Engineer: The surface this antibody Fv covers is a run of helix, loop and strand, with charged residues around it, on a stress-response A/B barrel domain-containing protein from Agromyces.

The target sequence is: MIRHVVLFKLTDPVPGAVPRPFETLRDALEPLATSVPGVLSLRVSADPGTIDRHWHAVLETEHDSWDDLARYQDHPAHRRAVATIDAIVAERAVVDYER

The starting design is: VH: EVQLQQSGPELVQPGASVKISCKTSGYTSSSYIIHWVKQSHGKSLEWIGGILADSGYTSYKQSFKDKATLTVDKSSSTAYMELNSLTSEDSAVYYCATGDFKYWGQGTLVTVSA VL: DILLTQSPAILSVSPGERVSFSCRASQSVDDILHWFQQRINGSPRLLIEYASTLVSGIPSRFSGSGSGTDFTLTINSVESEDIADYYCQQGYDPPITFGSGTKLEIK

Here is the predicted structure of the unmutated complex.
Amino acid sequence: MIRHVVLFKLTDPVPGAVPRPFETLRDALEPLATSVPGVLSLRVSADPGTIDRHWHAVLETEHDSWDDLARYQDHPAHRRAVATIDAIVAERAVVDYER
Amino acid sequence: EVQLQQSGPELVQPGASVKISCKTSGYTSSSYIIHWVKQSHGKSLEWIGGILADSGYTSYKQSFKDKATLTVDKSSSTAYMELNSLTSEDSAVYYCATGDFKYWGQGTLVTVSA
Amino acid sequence: DILLTQSPAILSVSPGERVSFSCRASQSVDDILHWFQQRINGSPRLLIEYASTLVSGIPSRFSGSGSGTDFTLTINSVESEDIADYYCQQGYDPPITFGSGTKLEIK
């Protein structure tokens, strides 16, 4: 079981405002759960936004193998999702590990 | 090990509804994905849709959007598919499967009597 | 929707023979094409993912090849336990679709 964890810094986070970038991120990423065979679990979550040094959102996925993770990342649906979110993602940090 | 246990066979009348369950076990994540697949007698497999357990996000094949409703009860780790307005064309075996299609339920036979 | 056409509908072979199953896609699916086995009264079982990658626990007599629109599943020496229906599946573009199936019989 491979866990894939991606942290996001989103562009133009307005303190105290309901961030539209998170909804854009979620709406682009959640469909991957059903459009990419080989995704075992998927969760997109927002940080509460109360601590300035915190990143803004996280994607967590699980895959049966390192090969399945690589195939998920190369899938056309994933490429389209990445292209969609490029305008709202300032930074990404990734940790992959075997559980 | 992941296991998917489906509810037993259903014999129903035309126009009725049926709700099929798929209980998951051995899965440690609450954000799992379940696909549903139809197999009519002597025919191929047909993807109905999928559900993301955590958020309730669903996706359906267009032909099933008005036929099937997918839900999850997170507290019991059970996914459900409801089929409405049943006709003889809905008579089939229905399967649930994991997001990678490596684990499948045993199938649930639905028979719509004339 | 991407149509997957399998041919022939029925294959009859003797034990120990090499057999190949064909799957043709209505448009390119790159290598995002998977193969399933279904024994009588059984659930589908994933054999090959991404055209050619053997799934863990599947016997090495099974192999897959192809890309784009033309794909082949091969059993290099058929055993009696291989009597089943075989389906291809594409996951390239929604909705997920399955092929028409090929039944393997032993003479």
């Amino acid at each position: 079981m491979i866990r894939h964890v991606v942290l996001f810094k989103l562009t133009d986070p307005v303190p105290g405002a309901v961030p539209r970038p998170f909804e854009t991120l979620r709406d682009a990423l959640e469909p991957l759960a059903t459009s990419v065979p080989g995704v075992l679990s998927l969760r997109v979550s927002a940080d509460p936004g109360t601590i300035d040094r915190h990143w803004h959102a996280v994607l967590e996925t699980e895959h049966d193998s390192w090969d399945d993770l690589a195939r998920y990342q190369d899938h056309p649906a994933h490429r389209r999702a990445v292209a969609t979110i490029d305008a709202i993602v300032a930074e990404r940090a990734v940790v992959d590990y075997e559980r | 090990e992941v296991q998917l246990q489906q509810s037993g066979p259903e014999l129903v009348q035309p126009g009725a509804s049926v709700k099929i369950s798929c209980k998951t076990s051995g899965y440690t994540s609450s954000s799992y994905i379940i696909h549903w697949v139809k197999q009519s007698h002597g025919k191929s497999l047909e993807w109905i849709g999928g559900i993301l357990a955590d958020s309730g996000y669903t996706s359906y094949k267009q032909s099933f959007k008005d036929k099937a409703t997918l839900t999850v009860d997170k507290s019991s780790s059970t996914a459900y598919m409801e089929l409405n307005s049943l006709t003889s064309e809905d008579s089939a075996v229905y399967y649930c499967a994991t997001g990678d299609f490596k684990y499948w339920g045993q199938g649930t036979l639905v028979t719509v009597s004339a | 929707d991407i149509l997957l056409t399998q041919s022939p509908a029925i294959l009859s072979v003797s034990p120990g023979e090499r057999v190949s199953f064909s799957c043709r896609a209505s448009q390119s699916v790159d290598d995002i094409l998977h193969w399933f086995q279904q024994r009588i009264n059984g659930s589908p079982r994933l054999l090959i993912e991404y055209a050619s990658t053997l799934v863990s626990g599947i016997p090495s007599r099974f192999s897959g090849s192809g890309s784009g629109t033309d794909f082949t599943l091969t059993i290099n020496s058929v055993e009696s336990e291989d009597i089943a229906d075989y389906y291809c599946q594409q996951g390239y573009d929604p909705p997920i679709t399955f092929g028409s199936g090929t039944k393997l019989e032993i003479k």

Analyst: Every structure and binding outcome here is computed, and none is measured. Numbering runs sequentially along each chain, without an antibody scheme. The heavy chain lies along the target's stretch from Glu30 to Arg43, while the light chain faces target Pro37, Arg71, His75 and Arg80.

Engineer: Explain what heavy-chain S29L + light-chain Y50K does to binding.

Analyst: It severely impairs predicted binding, so the starting design remains the parent. Heavy-chain Ser29 only grazes the target, but light-chain Tyr50 hydrogen-bonds to the backbone of target Pro37 and rests against target Arg71. Lysine might repel that arginine, though the variant has no reliable pose to check.

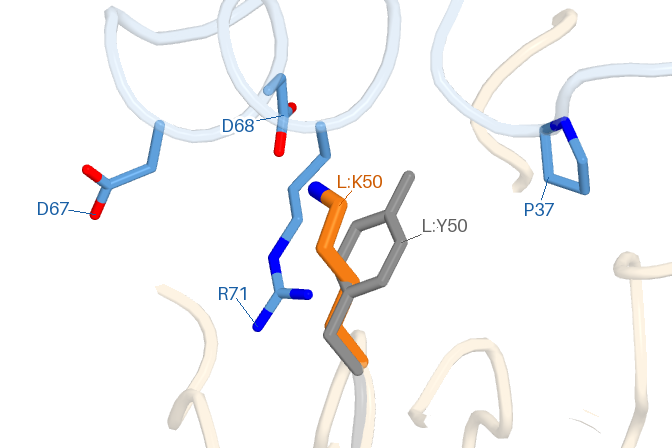
Light-chain Y50K is overlaid on the parent's pose near target Pro37 and Arg71, with the old side chain gray, the new one orange and target residues blue. Dashes in these pictures mark polar contacts in a single prediction; the text counts only contacts that most of the models share.

Engineer: Is heavy-chain G99N + D100N expected to keep, gain or lose binding?

Analyst: It is likely to gain, and becomes the parent. Heavy-chain Gly99 makes a backbone hydrogen bond to target Gly38, whereas Asn99 bonds to the backbone of target Ala33, Val36 and Val39. Heavy-chain Asp100 sits near target Asp64 and Asp68; neutral Asn100 removes that like-charge pairing and hydrogen-bonds to Asp64. Either substitution could account for the gain.

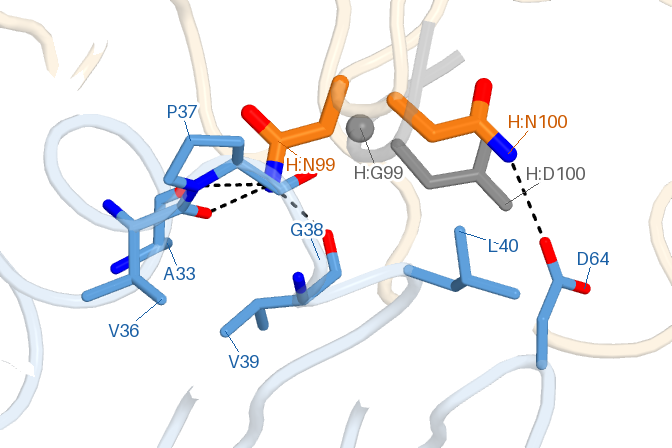
Heavy-chain G99N + D100N is shown with target Ala33, Val36, Val39 and Asp64.

Engineer: If I introduce heavy-chain S31A + light-chain P94E, what happens?

Analyst: Predicted binding increases, and both carry forward. Heavy-chain Ala31 loses serine's hydrogen bond to target Arg43 but keeps the backbone bond to target Leu42. Light-chain Pro94 simply lies against target Ser35, while Glu94 adds hydrogen bonds to that residue's backbone and to target Thr34. These may offset the backbone bonds that heavy-chain Asn99 loses in this model.

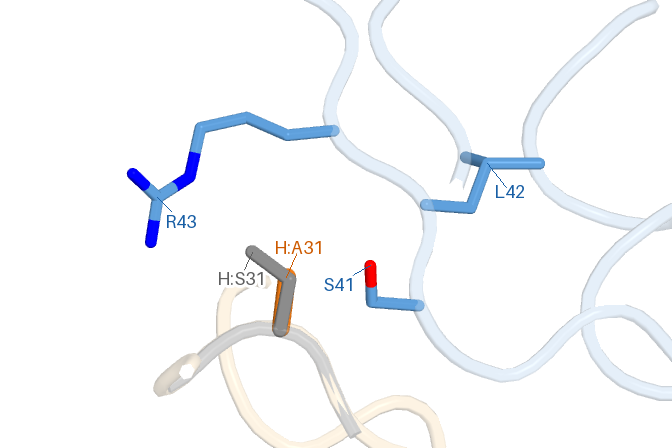
Heavy-chain S31A is shown beside target Ser41, Leu42 and Arg43.

Engineer: Stronger or weaker with heavy-chain S59A + light-chain Y50I?

Analyst: Much weaker, by prediction, so the parent stays. Heavy-chain Ala59 meets target Thr34 more fully than serine does. Light-chain Ile50 still touches target Arg71 but lacks tyrosine's ring and its bond to target Pro37, making it the likelier cause.

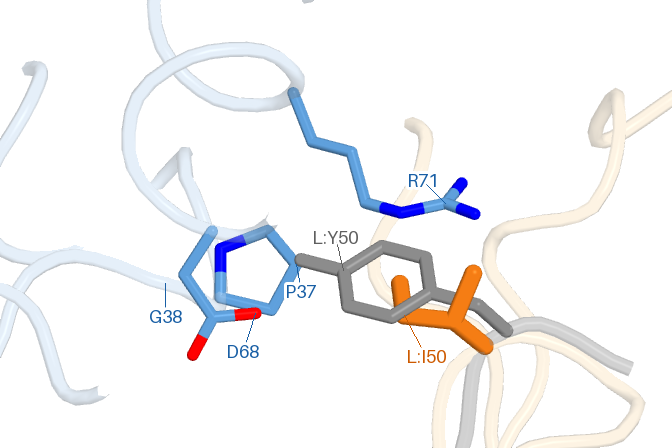
Light-chain Y50I is shown near target Pro37 and Arg71.

Engineer: What does heavy-chain I51P + light-chain G91K do?

Analyst: It greatly impairs modelled binding, leaving no dependable pose, and is dropped. Light-chain Gly91 hydrogen-bonds through its backbone to target His75, and a long side chain may not fit there. Heavy-chain Ile51 hardly reaches the target, but proline could distort its strand.

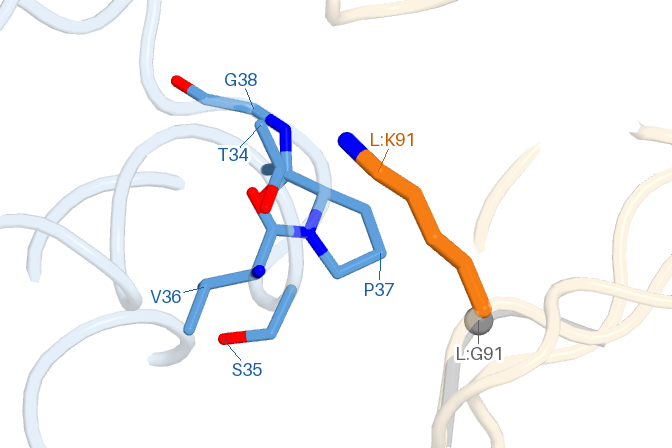
Light-chain G91K is overlaid on the parent's pose beside target Thr34 through Gly38.

Engineer: Should heavy-chain A31M + Y32D + I33D + L52V keep, gain or lose binding?

Analyst: It is likely to lose a great deal, so the parent stands. Heavy-chain Met31 gives up the backbone bond to target Leu42, and Val52 no longer reaches that leucine. Heavy-chain Asp33 only brushes target Ala33, Val39 and Ser41, where isoleucine packs, while position 32 stays marginal. A charge on this largely nonpolar patch is plausibly costly.

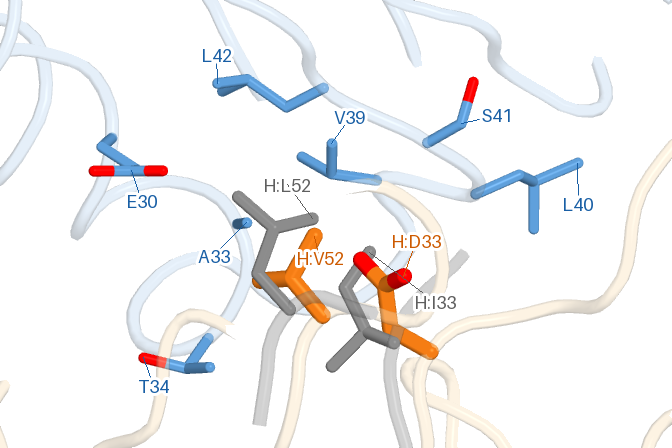
Heavy-chain I33D + L52V is shown with target Ala33, Val39, Ser41 and Leu42.

Engineer: What happens with heavy-chain N100L + light-chain I32M?

Analyst: Predicted binding decreases sharply, and neither is kept. Heavy-chain Leu100 retains contact with target Pro37 and adds Gly38, while light-chain residue 32 shifts from that proline to target His75. The contacts don't explain so large a loss, though leucine may be a poor neighbour for the target's nearby aspartates.

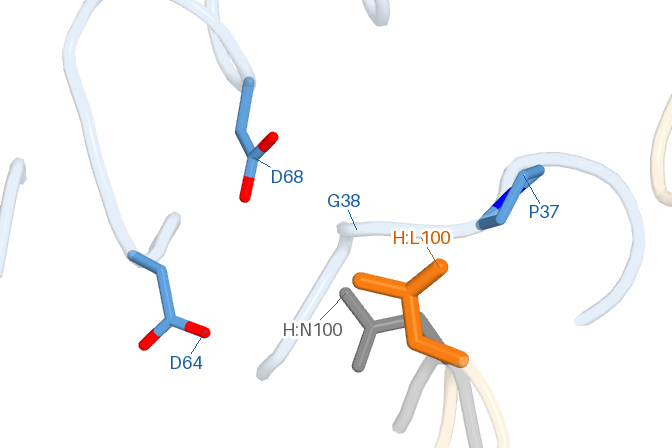
Heavy-chain N100L is shown with target Pro37, Gly38, Asp64 and Asp68.

Engineer: Is heavy-chain Y57R + light-chain Y50L + G91Y + I96V stronger or weaker?

Analyst: Far weaker in the prediction, with no trustworthy pose, so the parent stays. Heavy-chain Tyr57's ring against target Glu30 and Pro31 goes, as does light-chain Tyr50's against target Arg71. Light-chain Gly91 again gains bulk, while light-chain Ile96 has little contact to lose. The causes cannot be separated.

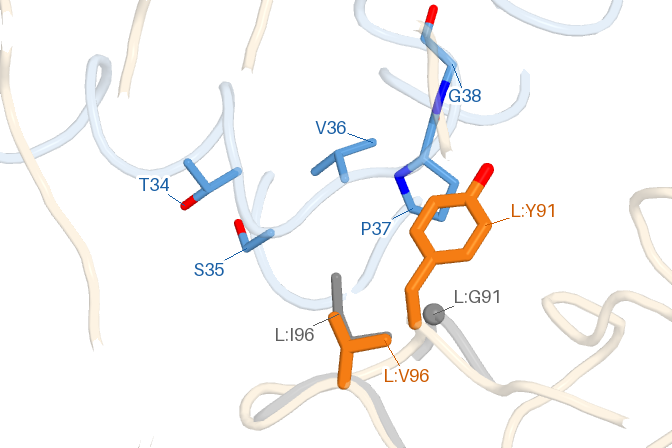
Light-chain G91Y + I96V is overlaid on the parent's pose near target Thr34 through Gly38.

Engineer: Explain the effect of heavy-chain I33M + S55R.

Analyst: It badly impairs predicted binding and is set aside. Heavy-chain Met33 trades packing against target Val39 and Ser41 for Thr34 and a backbone bond to Leu40. Heavy-chain Arg55 turns serine's hydrogen bond with target Glu30 into a salt bridge, but also approaches target Arg26. Repulsion there, or altered packing, may outweigh the new bonds.

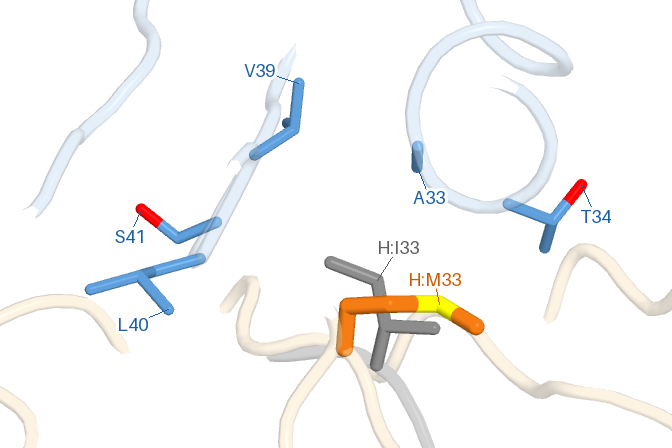
Heavy-chain I33M is shown with target Ala33, Thr34 and Val39 through Ser41.

Engineer: Is heavy-chain Y32W + light-chain Y50F expected to keep, gain or lose binding?

Analyst: It is likely to keep about the same binding, so the parent is unchanged. Heavy-chain Trp32 skims target Leu40 and Ser41, as tyrosine does. Light-chain Phe50 loses the hydrogen bond to target Pro37 yet packs against it and Arg71. That suggests the ring matters more than the hydroxyl.

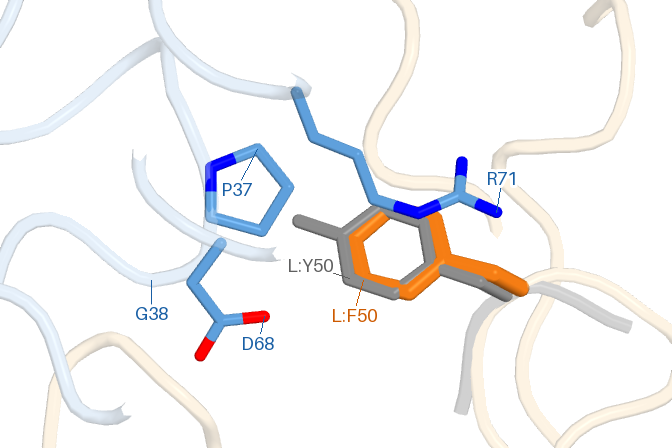
Light-chain Y50F is shown with target Pro37 and Arg71.

Engineer: Suppose I introduce heavy-chain I33L + S55N + Y57M + light-chain G91I. What happens?

Analyst: Predicted binding falls steeply, no convincing pose emerges, and the parent stays. The heavy-chain substitutions alter residues touching target Glu30, Pro31, Ala33 and Val39. Light-chain Gly91 has now been enlarged in three designs without a reliable pose, which suggests tight space, though it never changes alone.

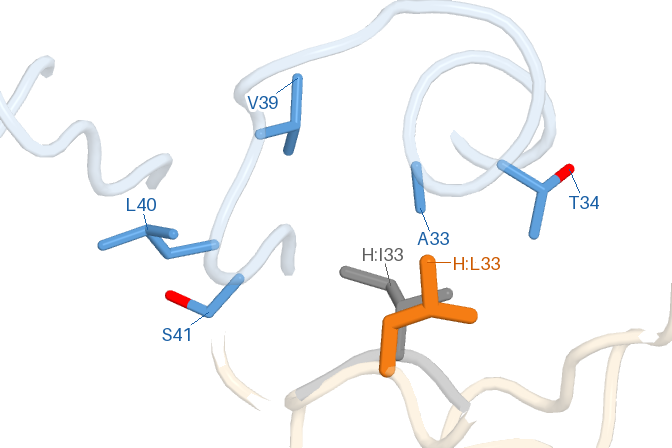
Heavy-chain I33L is shown near target Ala33, Val39 and Ser41.

Engineer: Stronger or weaker for heavy-chain N99G + light-chain Y50Q?

Analyst: Much weaker, as modelled, and neither carries forward. Returning heavy-chain Asn99 to glycine leaves little contact with target Leu40. Light-chain Gln50 exchanges the bond to target Pro37 for bonds to Asp68 and Arg71. Those apparently cannot make up for losing the ring, the asparagine, or both.

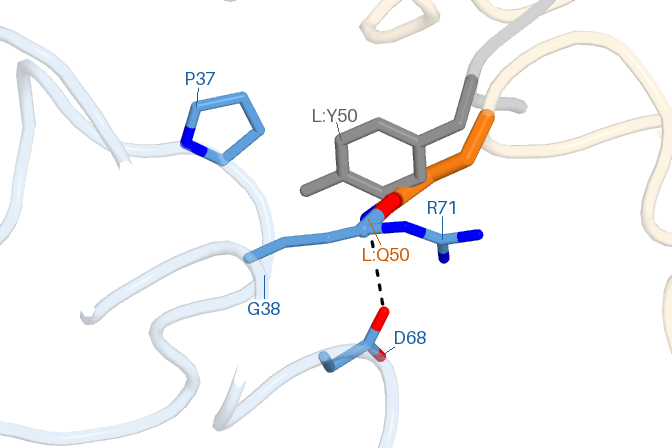
Light-chain Y50Q is shown with target Pro37, Asp68 and Arg71.

Engineer: What does heavy-chain S30D + I33R do to binding?

Analyst: It strongly impairs predicted binding, with no credible pose, and is dropped. Heavy-chain Ser30 hydrogen-bonds to target Arg43, which should suit aspartate too. I suspect heavy-chain Arg33, which brings a long, charged side chain to where isoleucine fits against target Ala33 and Val39.

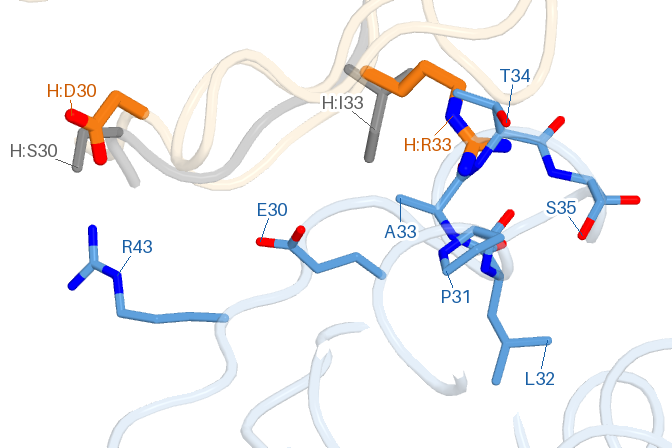
Heavy-chain S30D + I33R is overlaid on the parent's pose near target Ala33, Thr34 and Arg43.

Engineer: Would heavy-chain T28S + S59Q + N99T + light-chain Y50R keep, gain or lose binding?

Analyst: It is likely to lose heavily, so the parent remains. In the parent, heavy-chain Thr28 bonds to target Arg99, heavy-chain Ser59 grazes target Thr34, and heavy-chain Asn99 touches target Leu40. Light-chain Arg50 would replace a ring with a positive charge beside target Arg71, but the pose is too uncertain to assign a cause.

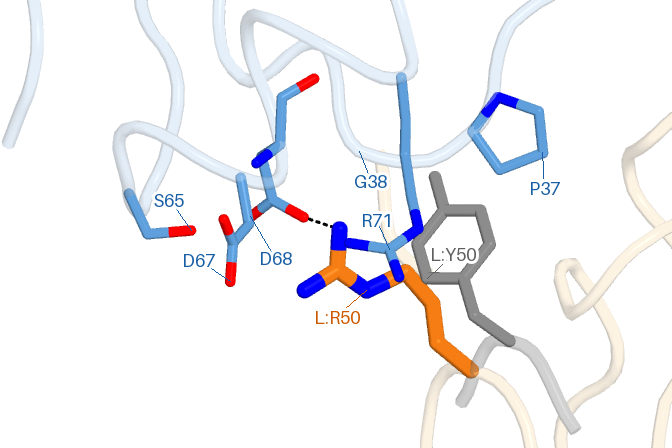
Light-chain Y50R is shown near target Pro37, Asp68 and Arg71.

Engineer: And if I introduce heavy-chain N99I + light-chain I32R?

Analyst: Predicted binding drops a long way, and the parent stays. Heavy-chain Ile99 scarcely reaches target Leu40 and has no amide for hydrogen bonding. Light-chain residue 32 leaves target Pro37 and, as arginine, forms a salt bridge with Asp68 while crowding Arg71. The like charge may cancel that benefit.

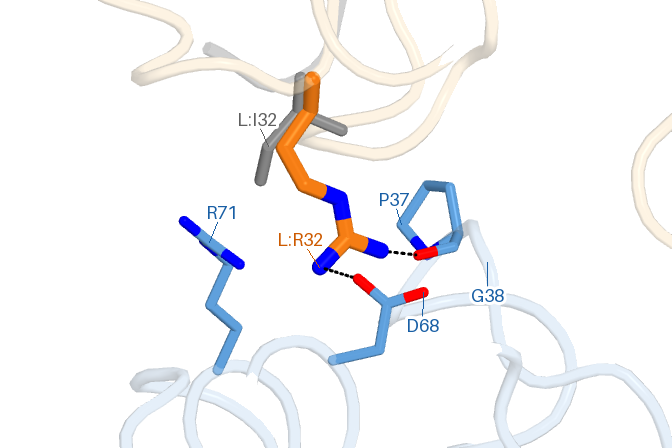
Light-chain I32R is shown near target Pro37, Asp68 and Arg71, with the parent overlaid on the new pose.

Engineer: Is heavy-chain S30D + D54V + Y57F + light-chain T53K stronger or weaker?

Analyst: Stronger, by prediction, and it becomes the parent. The salt bridge to target Arg43 passes from heavy-chain Asp54 to Asp30, while Val54 still packs against the arginine. Heavy-chain Phe57 keeps tyrosine's contacts with target Glu30 and Pro31. Light-chain Lys53 pairs with target Asp67 and Asp68, where threonine has no lasting contact. These charge pairings plausibly help, though none is isolated. Asp30's presence here also points to I33R as the trouble in the earlier pair.

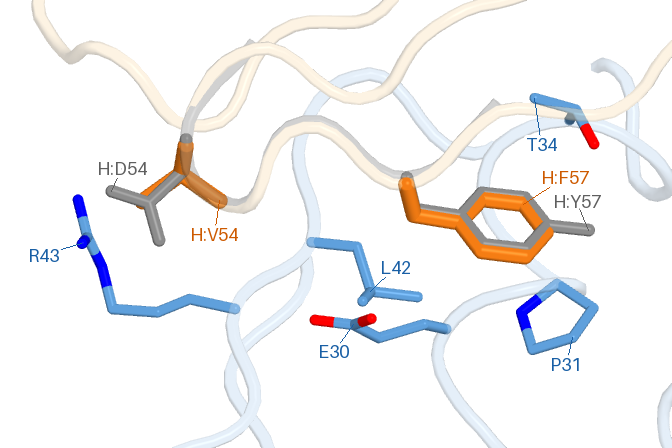
Heavy-chain D54V + Y57F is shown with target Glu30, Pro31 and Arg43.

Engineer: Which design is best overall?

Analyst: That one, with a confidently modelled interface and far better predicted binding than the start. It carries heavy-chain S30D + S31A + D54V + Y57F + G99N + D100N and light-chain T53K + P94E.

Its sequence is: VH: EVQLQQSGPELVQPGASVKISCKTSGYTSDAYIIHWVKQSHGKSLEWIGGILAVSGFTSYKQSFKDKATLTVDKSSSTAYMELNSLTSEDSAVYYCATNNFKYWGQGTLVTVSA VL: DILLTQSPAILSVSPGERVSFSCRASQSVDDILHWFQQRINGSPRLLIEYASKLVSGIPSRFSGSGSGTDFTLTINSVESEDIADYYCQQGYDEPITFGSGTKLEIK

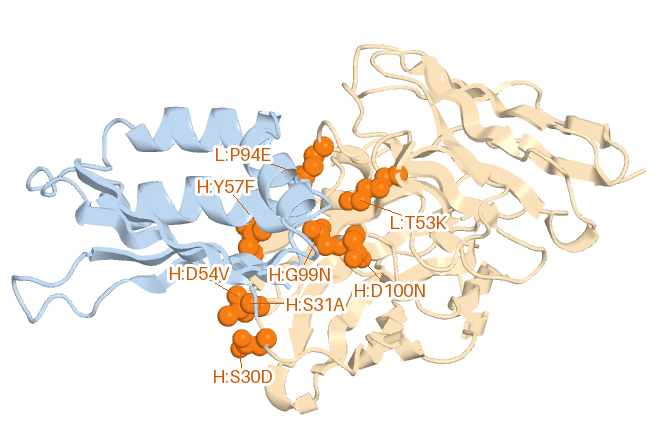
The whole final complex is shown with the target pale blue, the binder pale orange and side chains that differ from the start as orange spheres.

Engineer: What does this target want from a binder?

Analyst: The predictions favor isoleucine at heavy-chain 33 against target Ala33 and Val39, a small residue at heavy-chain 31 beside target Leu42, and aromatic rings at heavy-chain 57 and light-chain 50. They favor glycine at light-chain 91 and asparagines at heavy-chain 99 and 100, although Asn99's bonds to the target backbone come and go between models.

Around that core, they favor aspartate at heavy-chain 30 for target Arg43, lysine at light-chain 53 for target Asp67 and Asp68, and glutamate at light-chain 94 for target Thr34 and Ser35. They argue against charge at heavy-chain 33, bulk at light-chain 91, losing the light-chain 50 ring, and salt bridges that also bring a positive charge near target Arg26 or Arg71. Every design changes several residues together, so each preference is an inference.